# Fitting a minibinder to a Microbulbifer repeat protein

The surface in question belongs to a tetratricopeptide repeat protein from Microbulbifer: a pair of helical stretches and the short loop between them. Small alanines and serines line it, among larger hydrophobic side chains and a few charged ones.

The target sequence: MNLRYLCANHRQWLIDNTDRAEQAWLDWMERGRMLCEEGNHSEAIPYLGCAFDVAGMLLTREWPSYAVSATRFSDSAAQLMAAYRNQGDEKHHHYLLVGASSVLARQLGDRDKQQLAADCISALYSDGDGKPELLLAGEKPVSHGGASLQLH

The starting binder, a 72-residue minibinder: QKSKKGSVEELEEFAEEMVKQMDSEGFALLAAVLAKLVDEDDKEEFLERMLEIAKDNGFDPAQLEEYIRRLA

Predicted structure:
């Protein structure tokens, strides 16, 4: 999937430092969430989009773990999808749903990752009807100092 | 028929694209995840479609059926 909310200069700046990328993800998600809570979905989309791009980069590196990075990627996709739906943009909503699910589905053959990947896909397709535990996983992340696979 | 959860046709198309990129265990998990999204009235037909997709891509549908039904 090739979604580009970050310009090339920002991608390079973030690629060079995963701690910086993680902090940017946290900041952009917080700002995007606040704007959505205020009903400002149009303004939230750039922030949620940048967070989604960073989450994808961190997931490729499995930083700080697969569990944390996959959960953050899924959370970013879900919130961005919701923002587009609130704007009536069904095309971007569908593109994100299929694209993010495809990224996660590639991990279903890996025993260590398959259950979390499946849970993330289910959450994306449930669109708020279910309350999978993954919808609640976007709060405090595990510290970046370990290679933990645990999700909190 | 079409809700916020996407249509059954969309789920089938997604499965058809993904089956080419995964092994039989991975596909069985995907099929089970998607089956939980399908209305109960349509679930049996959906599972039959998943098994047809698996068979068309060289997986043993009888073995997969038991696994998928347990997970779904």
């Amino acid at each position: 999937m090739n979604l580009r909310y970050l310009c090339a200069n920002h991608r390079q700046w973030l690629i060079d430092n995963t701690d910086r990328a993680e902090q940017a993800w946290l900041d952009w998600m917080e700002r995007g969430r606040m704007l959505c809570e205020e009903g400002n979905h149009s303004e939230a989309i750039p922030y949620l989009g940048c967070a989604f791009d960073v989450a994808g980069m961190l997931l490729t590196r499995e930083w700080p773990s697969y569990a944390v990075s996959a959960t953050r990627f899924s959370d970013s996709a879900a919130q961005l999808m919701a923002a587009y739906r609130n704007q009536g943009d069904e095309k971007h909503h569908h593109y994100l749903l299929v694209g993010a699910s495809s990224v996660l589905a590639r991990q279903l053959g890996d025993r260590d990752k398959q259950q979390l990947a499946a849970d993330c896909i289910s959450a994306l397709y449930s669109d708020g009807d279910g309350k999978p535990e993954l919808l609640l996983a976007g709060e405090k992340p595990v510290s970046h100092g370990g290679a933990s696979l645990q999700l909190h | 028929q079409k809700s916020k959860k996407g249509s059954v046709e969309e789920l089938e198309e997604f499965a058809e694209e993904m089956v080419k990129q995964m092994d039989s265990e991975g596909f069985a998990l995907l099929a089970a995840v998607l089956a939980k999204l399908v209305d109960e009235d349509d679930k049996e037909e959906f599972l039959e479609r998943m098994l047809e997709i698996a068979k068309d891509n060289g997986f043993d549908p009888a073995q997969l059926e038991e696994y998928i039904r347990r997970l779904a």

The binder's first helix lays L11, F14, M18 and Q21 against the target, the following loop adds M22, and the second helix supplies L29, L30, V33 and L37. Every structure and binding outcome here is computed, and none has been measured. A script picks the mutations, and each mutant is built on and compared with the template, the best design so far.

## 1. V33H

V33, on the binder's second helix, rests against the target's A118, I121 and S122. Predicted affinity after V33H stands far below the template's. The model cannot place the mutant reliably, so there are no new contacts to read. Histidine's ring is probably too bulky for a spot where the helices sit close together.

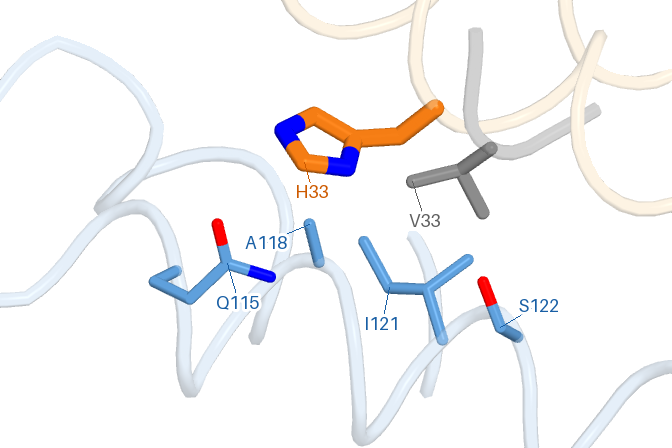
V33H near the target's Q115, A118, I121 and S122, with the old side chain gray, the new one orange and target residues blue. These views use one predicted model apiece and draw its polar contacts as dashes; the text follows the consensus of the predictions, so the two can differ.

## 2. K4I/F14Y

The binder's K4, in the opening loop, has no lasting target contact, while F14 lies across the target's V98, S101 and S102. For K4I/F14Y, computed binding is much weaker, and no dependable binding mode emerges. Tyrosine's added hydroxyl may lack room or a hydrogen-bond partner, though K4I could also contribute.

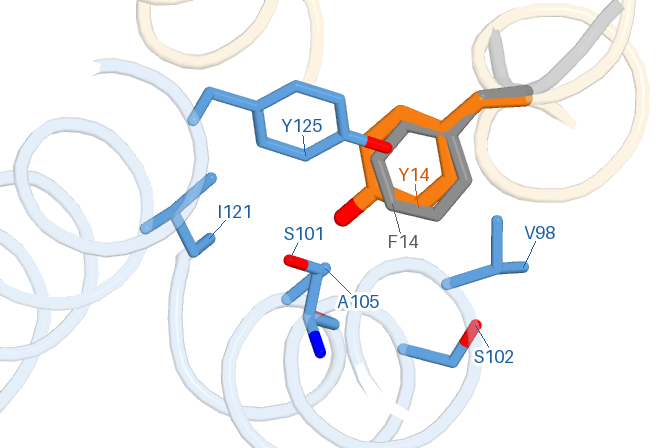
F14Y laid onto the template's pose, with the target's V98, S101, S102, A105, I121 and Y125.

## 3. L37W

L37, farther along the binder's second helix, leans on the target's Y125. Per the model, L37W probably lowers affinity a great deal. The mutant's position on the target becomes uncertain. Tryptophan can pair well with tyrosine, but its rigid double ring may not fit where leucine does.

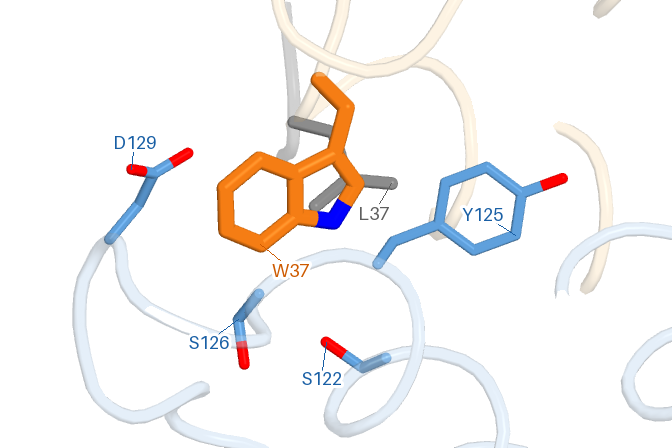
L37W with the target's S122, Y125, S126 and D129.

## 4. Q21E

At the end of the binder's first helix, Q21 hydrogen-bonds to the target's R106. The computed verdict on Q21E is a greatly improved binder. E21 forms a salt bridge with R106, while the binder's V33 loses touch with I121. Glutamate keeps glutamine's reach and adds a charge opposite to arginine's, which likely explains the gain. Q21E joins the template.

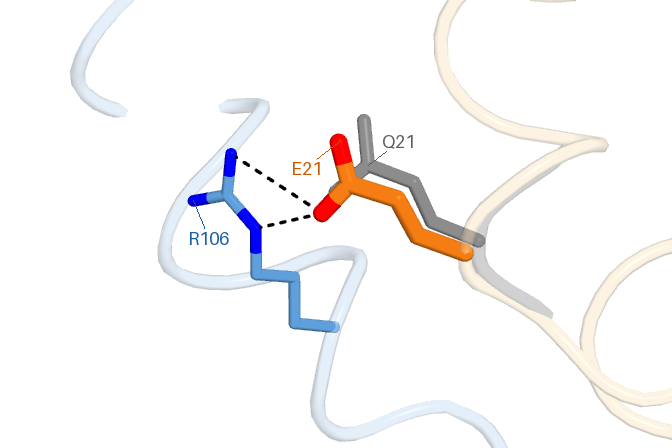
Q21E beside the target's R106.

## 5. L11D/F14N

On the binder's first helix, L11 touches the target's Y125 and F14 covers V98, S101 and S102. When you put L11D/F14N into the binder, predicted affinity falls steeply, and the model finds no convincing arrangement. Both mutations replace hydrophobic surface with small polar groups that are costly to bury. That is a plausible cause, but their shares cannot be separated.

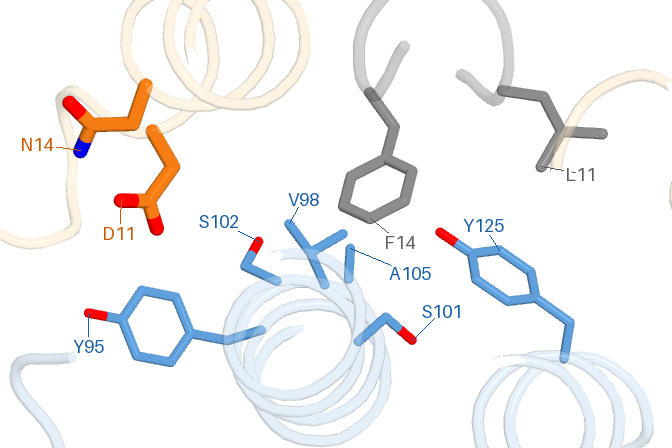
L11D/F14N laid onto the template's pose, with the target's Y95, V98, S101, S102, A105 and Y125.

## 6. E21M

The template's E21 makes the salt bridge to the target's R106. Modelled affinity after E21M stands far below the template's, with no trustworthy placement of the binder. Methionine is long enough but has neither a charge nor a good hydrogen-bond acceptor, so it presumably leaves the arginine without a partner.

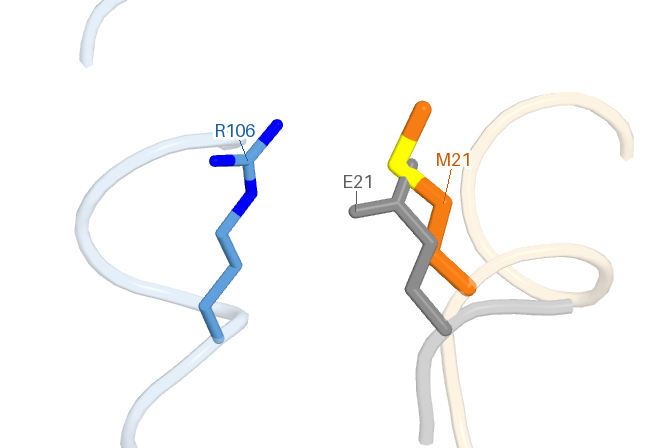
E21M beside the target's R106.

## 7. K2R/M22A

The binder's K2 makes no consistent contact, and M22, in the loop after the first helix, sits against the target's L108. For K2R/M22A, predicted binding is much weaker.

R2 stays free and A22 still touches L108, but the binder shifts. Its E21 gives up the R106 salt bridge for a backbone hydrogen bond with G109, its D23 hydrogen-bonds to Q114, and its L29 leaves L108. Methionine's bulk may hold the binder in register, although M22A is not tested alone.

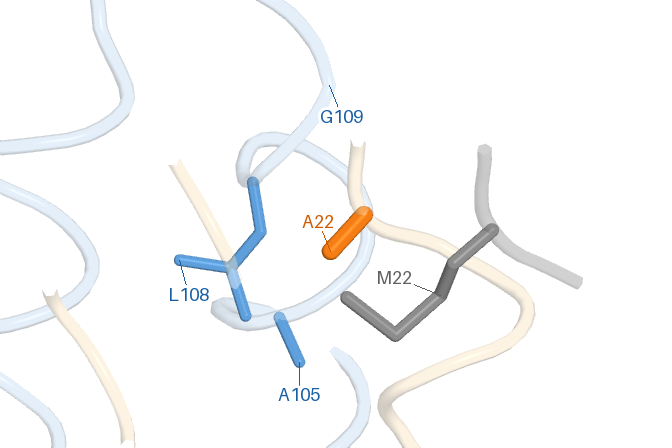
M22A with the target's A105, L108 and G109.

## 8. F14L

The binder's F14 spreads its ring over the target's V98, S101 and S102. Per the model, F14L probably cuts affinity sharply.

L14 keeps those neighbours and reaches Y125, yet the binder moves. Its E10 gains hydrogen bonds to H94 and Y125, the latter involving backbone, and a contact with L97, while its M22 comes away from L108. A branched leucine may fill this shallow patch less well than a flat ring.

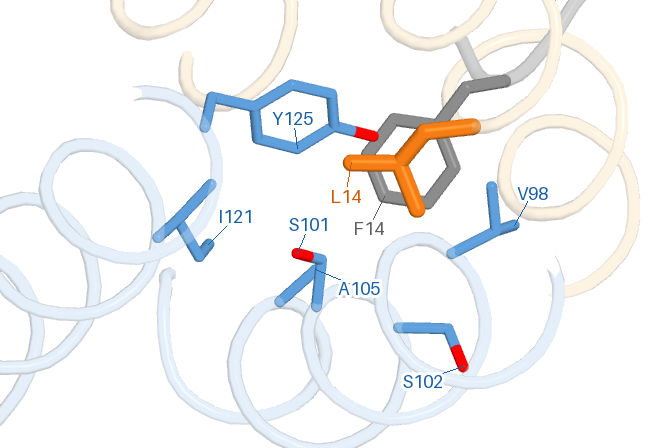
F14L among the target's V98, S101, S102, A105, I121 and Y125.

## 9. F14G

This mutation removes the binder's F14 side chain from V98, S101 and S102 altogether. The computed verdict on F14G is an impaired binder.

G14 only grazes V98 and Y125. The binder's M18 trades A105 for S101, E10 meets L97 and L34 meets Y125, while M22 loses L108 and L29 loses Q114. Glycine likely leaves a gap and loosens the helix. The contacts do not explain why it costs less than leucine.

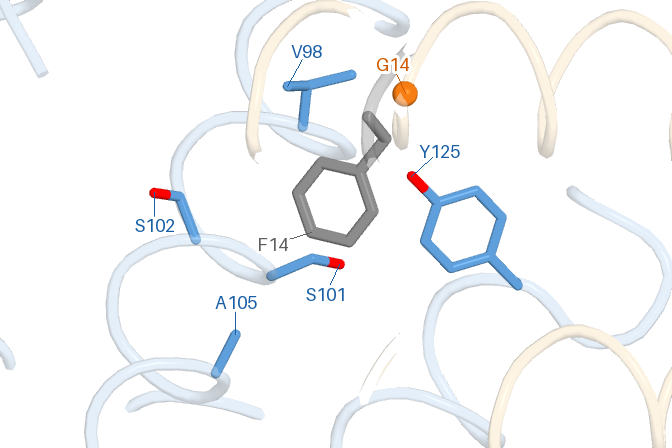
F14G with the target's V98, S101, S102, A105 and Y125.

## 10. V33T

In the current template, the binder's V33 touches the target's A118 and S122. When you put V33T into the binder, predicted affinity rises. T33 retains only A118 and shows no new hydrogen bond, so the contacts leave the gain unexplained. Unlike histidine, threonine preserves valine's compact shape, and its hydroxyl may suit the partly polar surroundings. V33T is carried forward with Q21E.

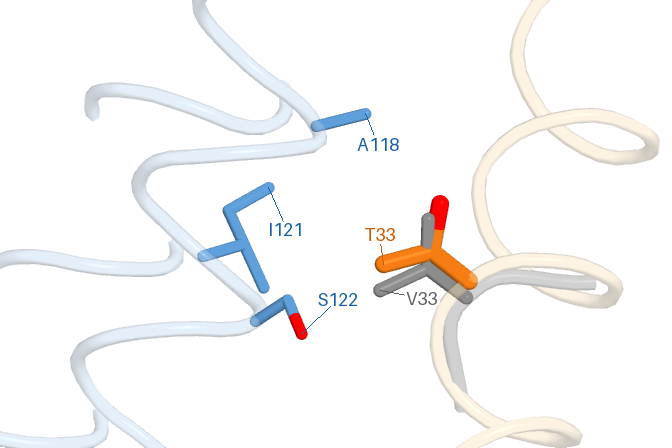
V33T with the target's A118, I121 and S122.

## 11. E10Q/E21N

The binder's E10, on the first helix, lies against the target's H94, and E21 pairs with R106. Computed affinity after E10Q/E21N stands far below the template's. The binder shifts, leaving Q10 just brushing H94 and N21 just brushing R106. Asparagine is shorter than glutamate and neutral, so the broken salt bridge is a likely cause, consistent with E21M. E10Q may add to the loss.

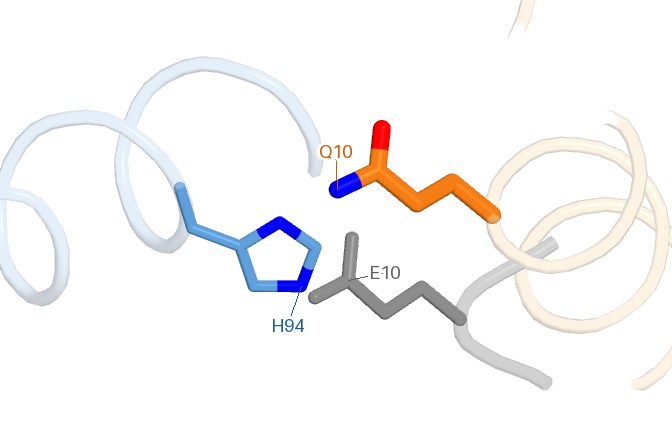
E10Q beside the target's H94.

## 12. F14L

F14L now goes into the template containing T33, where the binder's F14 touches V98, S101, S102 and Y125. For this mutant, predicted binding is lower. L14 loses V98. The binder's E10 picks up L97 and a backbone hydrogen bond with Y125, and its E13 hydrogen-bonds to H94. These additions apparently cannot replace the ring's coverage.

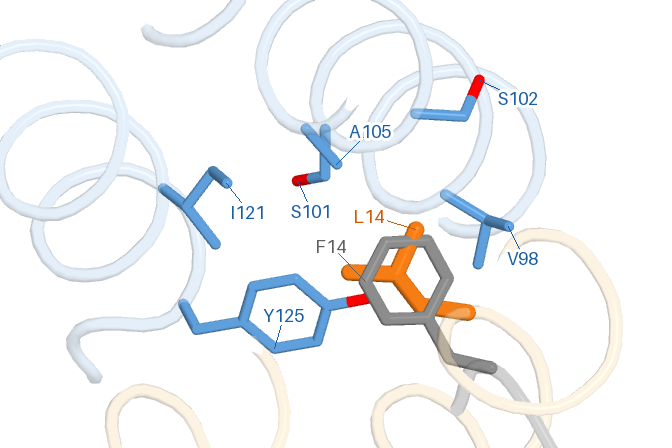
F14L with the target's V98, S101, S102, A105, I121 and Y125.

## 13. K2R/L29I

The binder's K2 has no regular partner, while L29, on the second helix, rests on the target's L108 and Q114. Per the model, K2R/L29I probably boosts affinity. R2 remains free and I29 keeps the same neighbours, so the contacts offer no clear reason. Isoleucine's branching may fit more snugly, but neither mutation can be credited alone. Both enter the template.

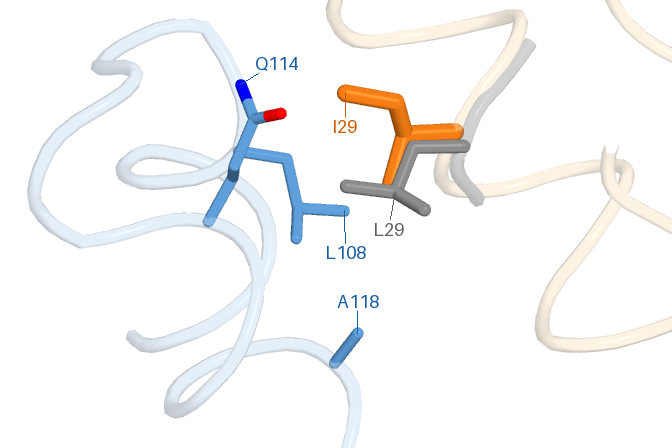
L29I with the target's L108, Q114 and A118.

## 14. F14L/Q63E

The binder's F14 still spans V98, S101, S102 and Y125, while Q63, on its fourth helix, has no steady partner on the target. The computed verdict on F14L/Q63E is a weaker binder. E63 stays unengaged, L14 loses V98, and the binder's I29 leaves Q114. Its E10 gains L97 and hydrogen bonds with H94 and Y125. The pattern resembles the earlier leucine mutants, making F14L the likelier cause.

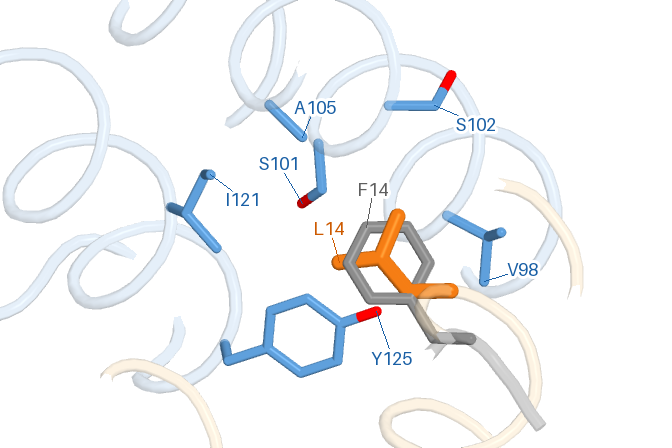
F14L, from the double mutant, with the target's V98, S101, S102, A105, I121 and Y125.

## 15. F14L

Here the binder's F14, with the same target neighbours, is replaced while Q63 stays put. When you put F14L alone into this template, predicted affinity falls. V98 and Q114 again lose their contacts, and the binder's E10 makes the same new ones. F14L is therefore enough to produce a loss without Q63E, probably because leucine covers less of the patch.

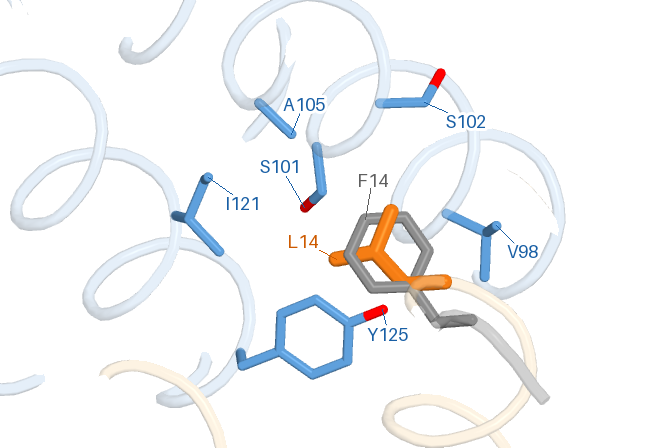
F14L alone, with the target's V98, S101, S102, A105, I121 and Y125.

## 16. E16K

E16 is on the binder's first helix but makes no sustained target contact. Predicted affinity after E16K stands about level with the template's. K16 finds no partner either, suggesting that charge matters little this far from the target. The template keeps E16.

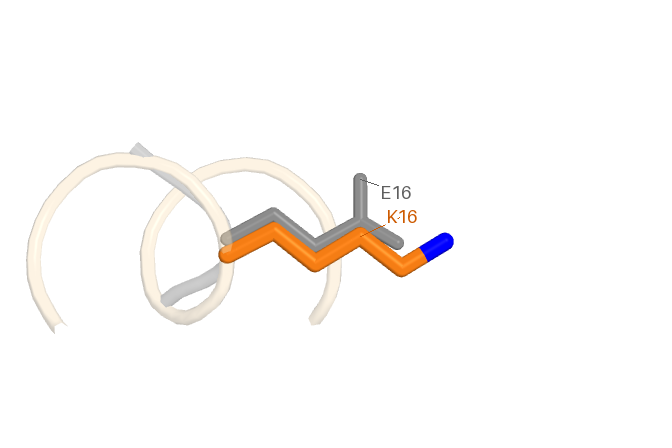
E16K, with no target residue near enough to draw.

## 17. G26T

G26, early in the binder's second helix, skims the target's L108 and G109. For G26T, computed binding is roughly steady. T26 settles against both and the binder's L37 gains S122, but its M22 loses L108. The gains and the loss may cancel, and the template keeps G26.

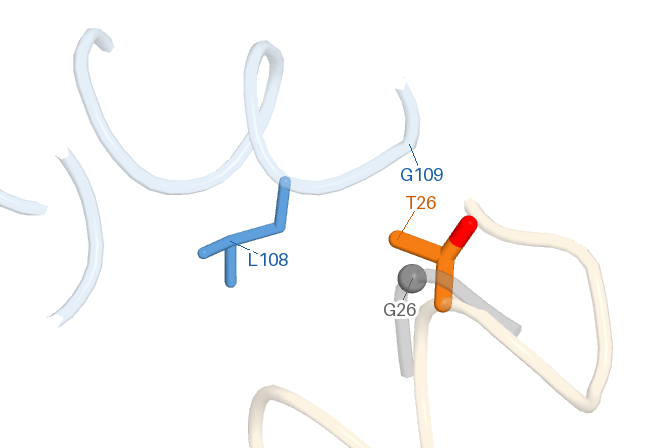
G26T with the target's L108 and G109.

## What this target wants

The best design overall carries K2R/Q21E/L29I/V33T. It is predicted to bind far better than the start, with a confidently modelled interface.

Its sequence: QRSKKGSVEELEEFAEEMVKEMDSEGFAILAATLAKLVDEDDKEEFLERMLEIAKDNGFDPAQLEEYIRRLA

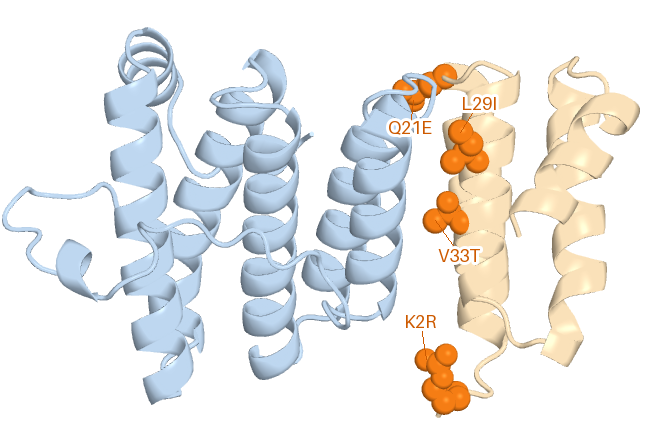
The final complex, with the target pale blue, the binder pale orange and side chains that differ from the start as orange spheres.

The predictions favor glutamate at binder position 21, where it has the length and charge to pair with the target's R106. The final model also pairs the binder's E25 with R111 and rests E10 on H94.

They favor phenylalanine at binder position 14, over the target's V98, S101, S102 and Y125. Hydrophobic binder residues complete the core: L11 and L37 against Y125, M18 against S102 and A105, and M22, I29 and L30 around L108. Of these, M18 and L30 are never varied, and I29's advantage is seen only alongside R2. Facing the target's A118, position 33 does best with compact threonine.

The changes to avoid, by these predictions, are a neutral residue at 21, a smaller one at 14, and bulky rings at 33 or 37. Tyrosine at 14, aspartate at 11 and alanine at 22 are also suspect, though each appears only in a double mutant. Positions 16 and 26 tolerate the substitutions tried, with no clear predicted gain.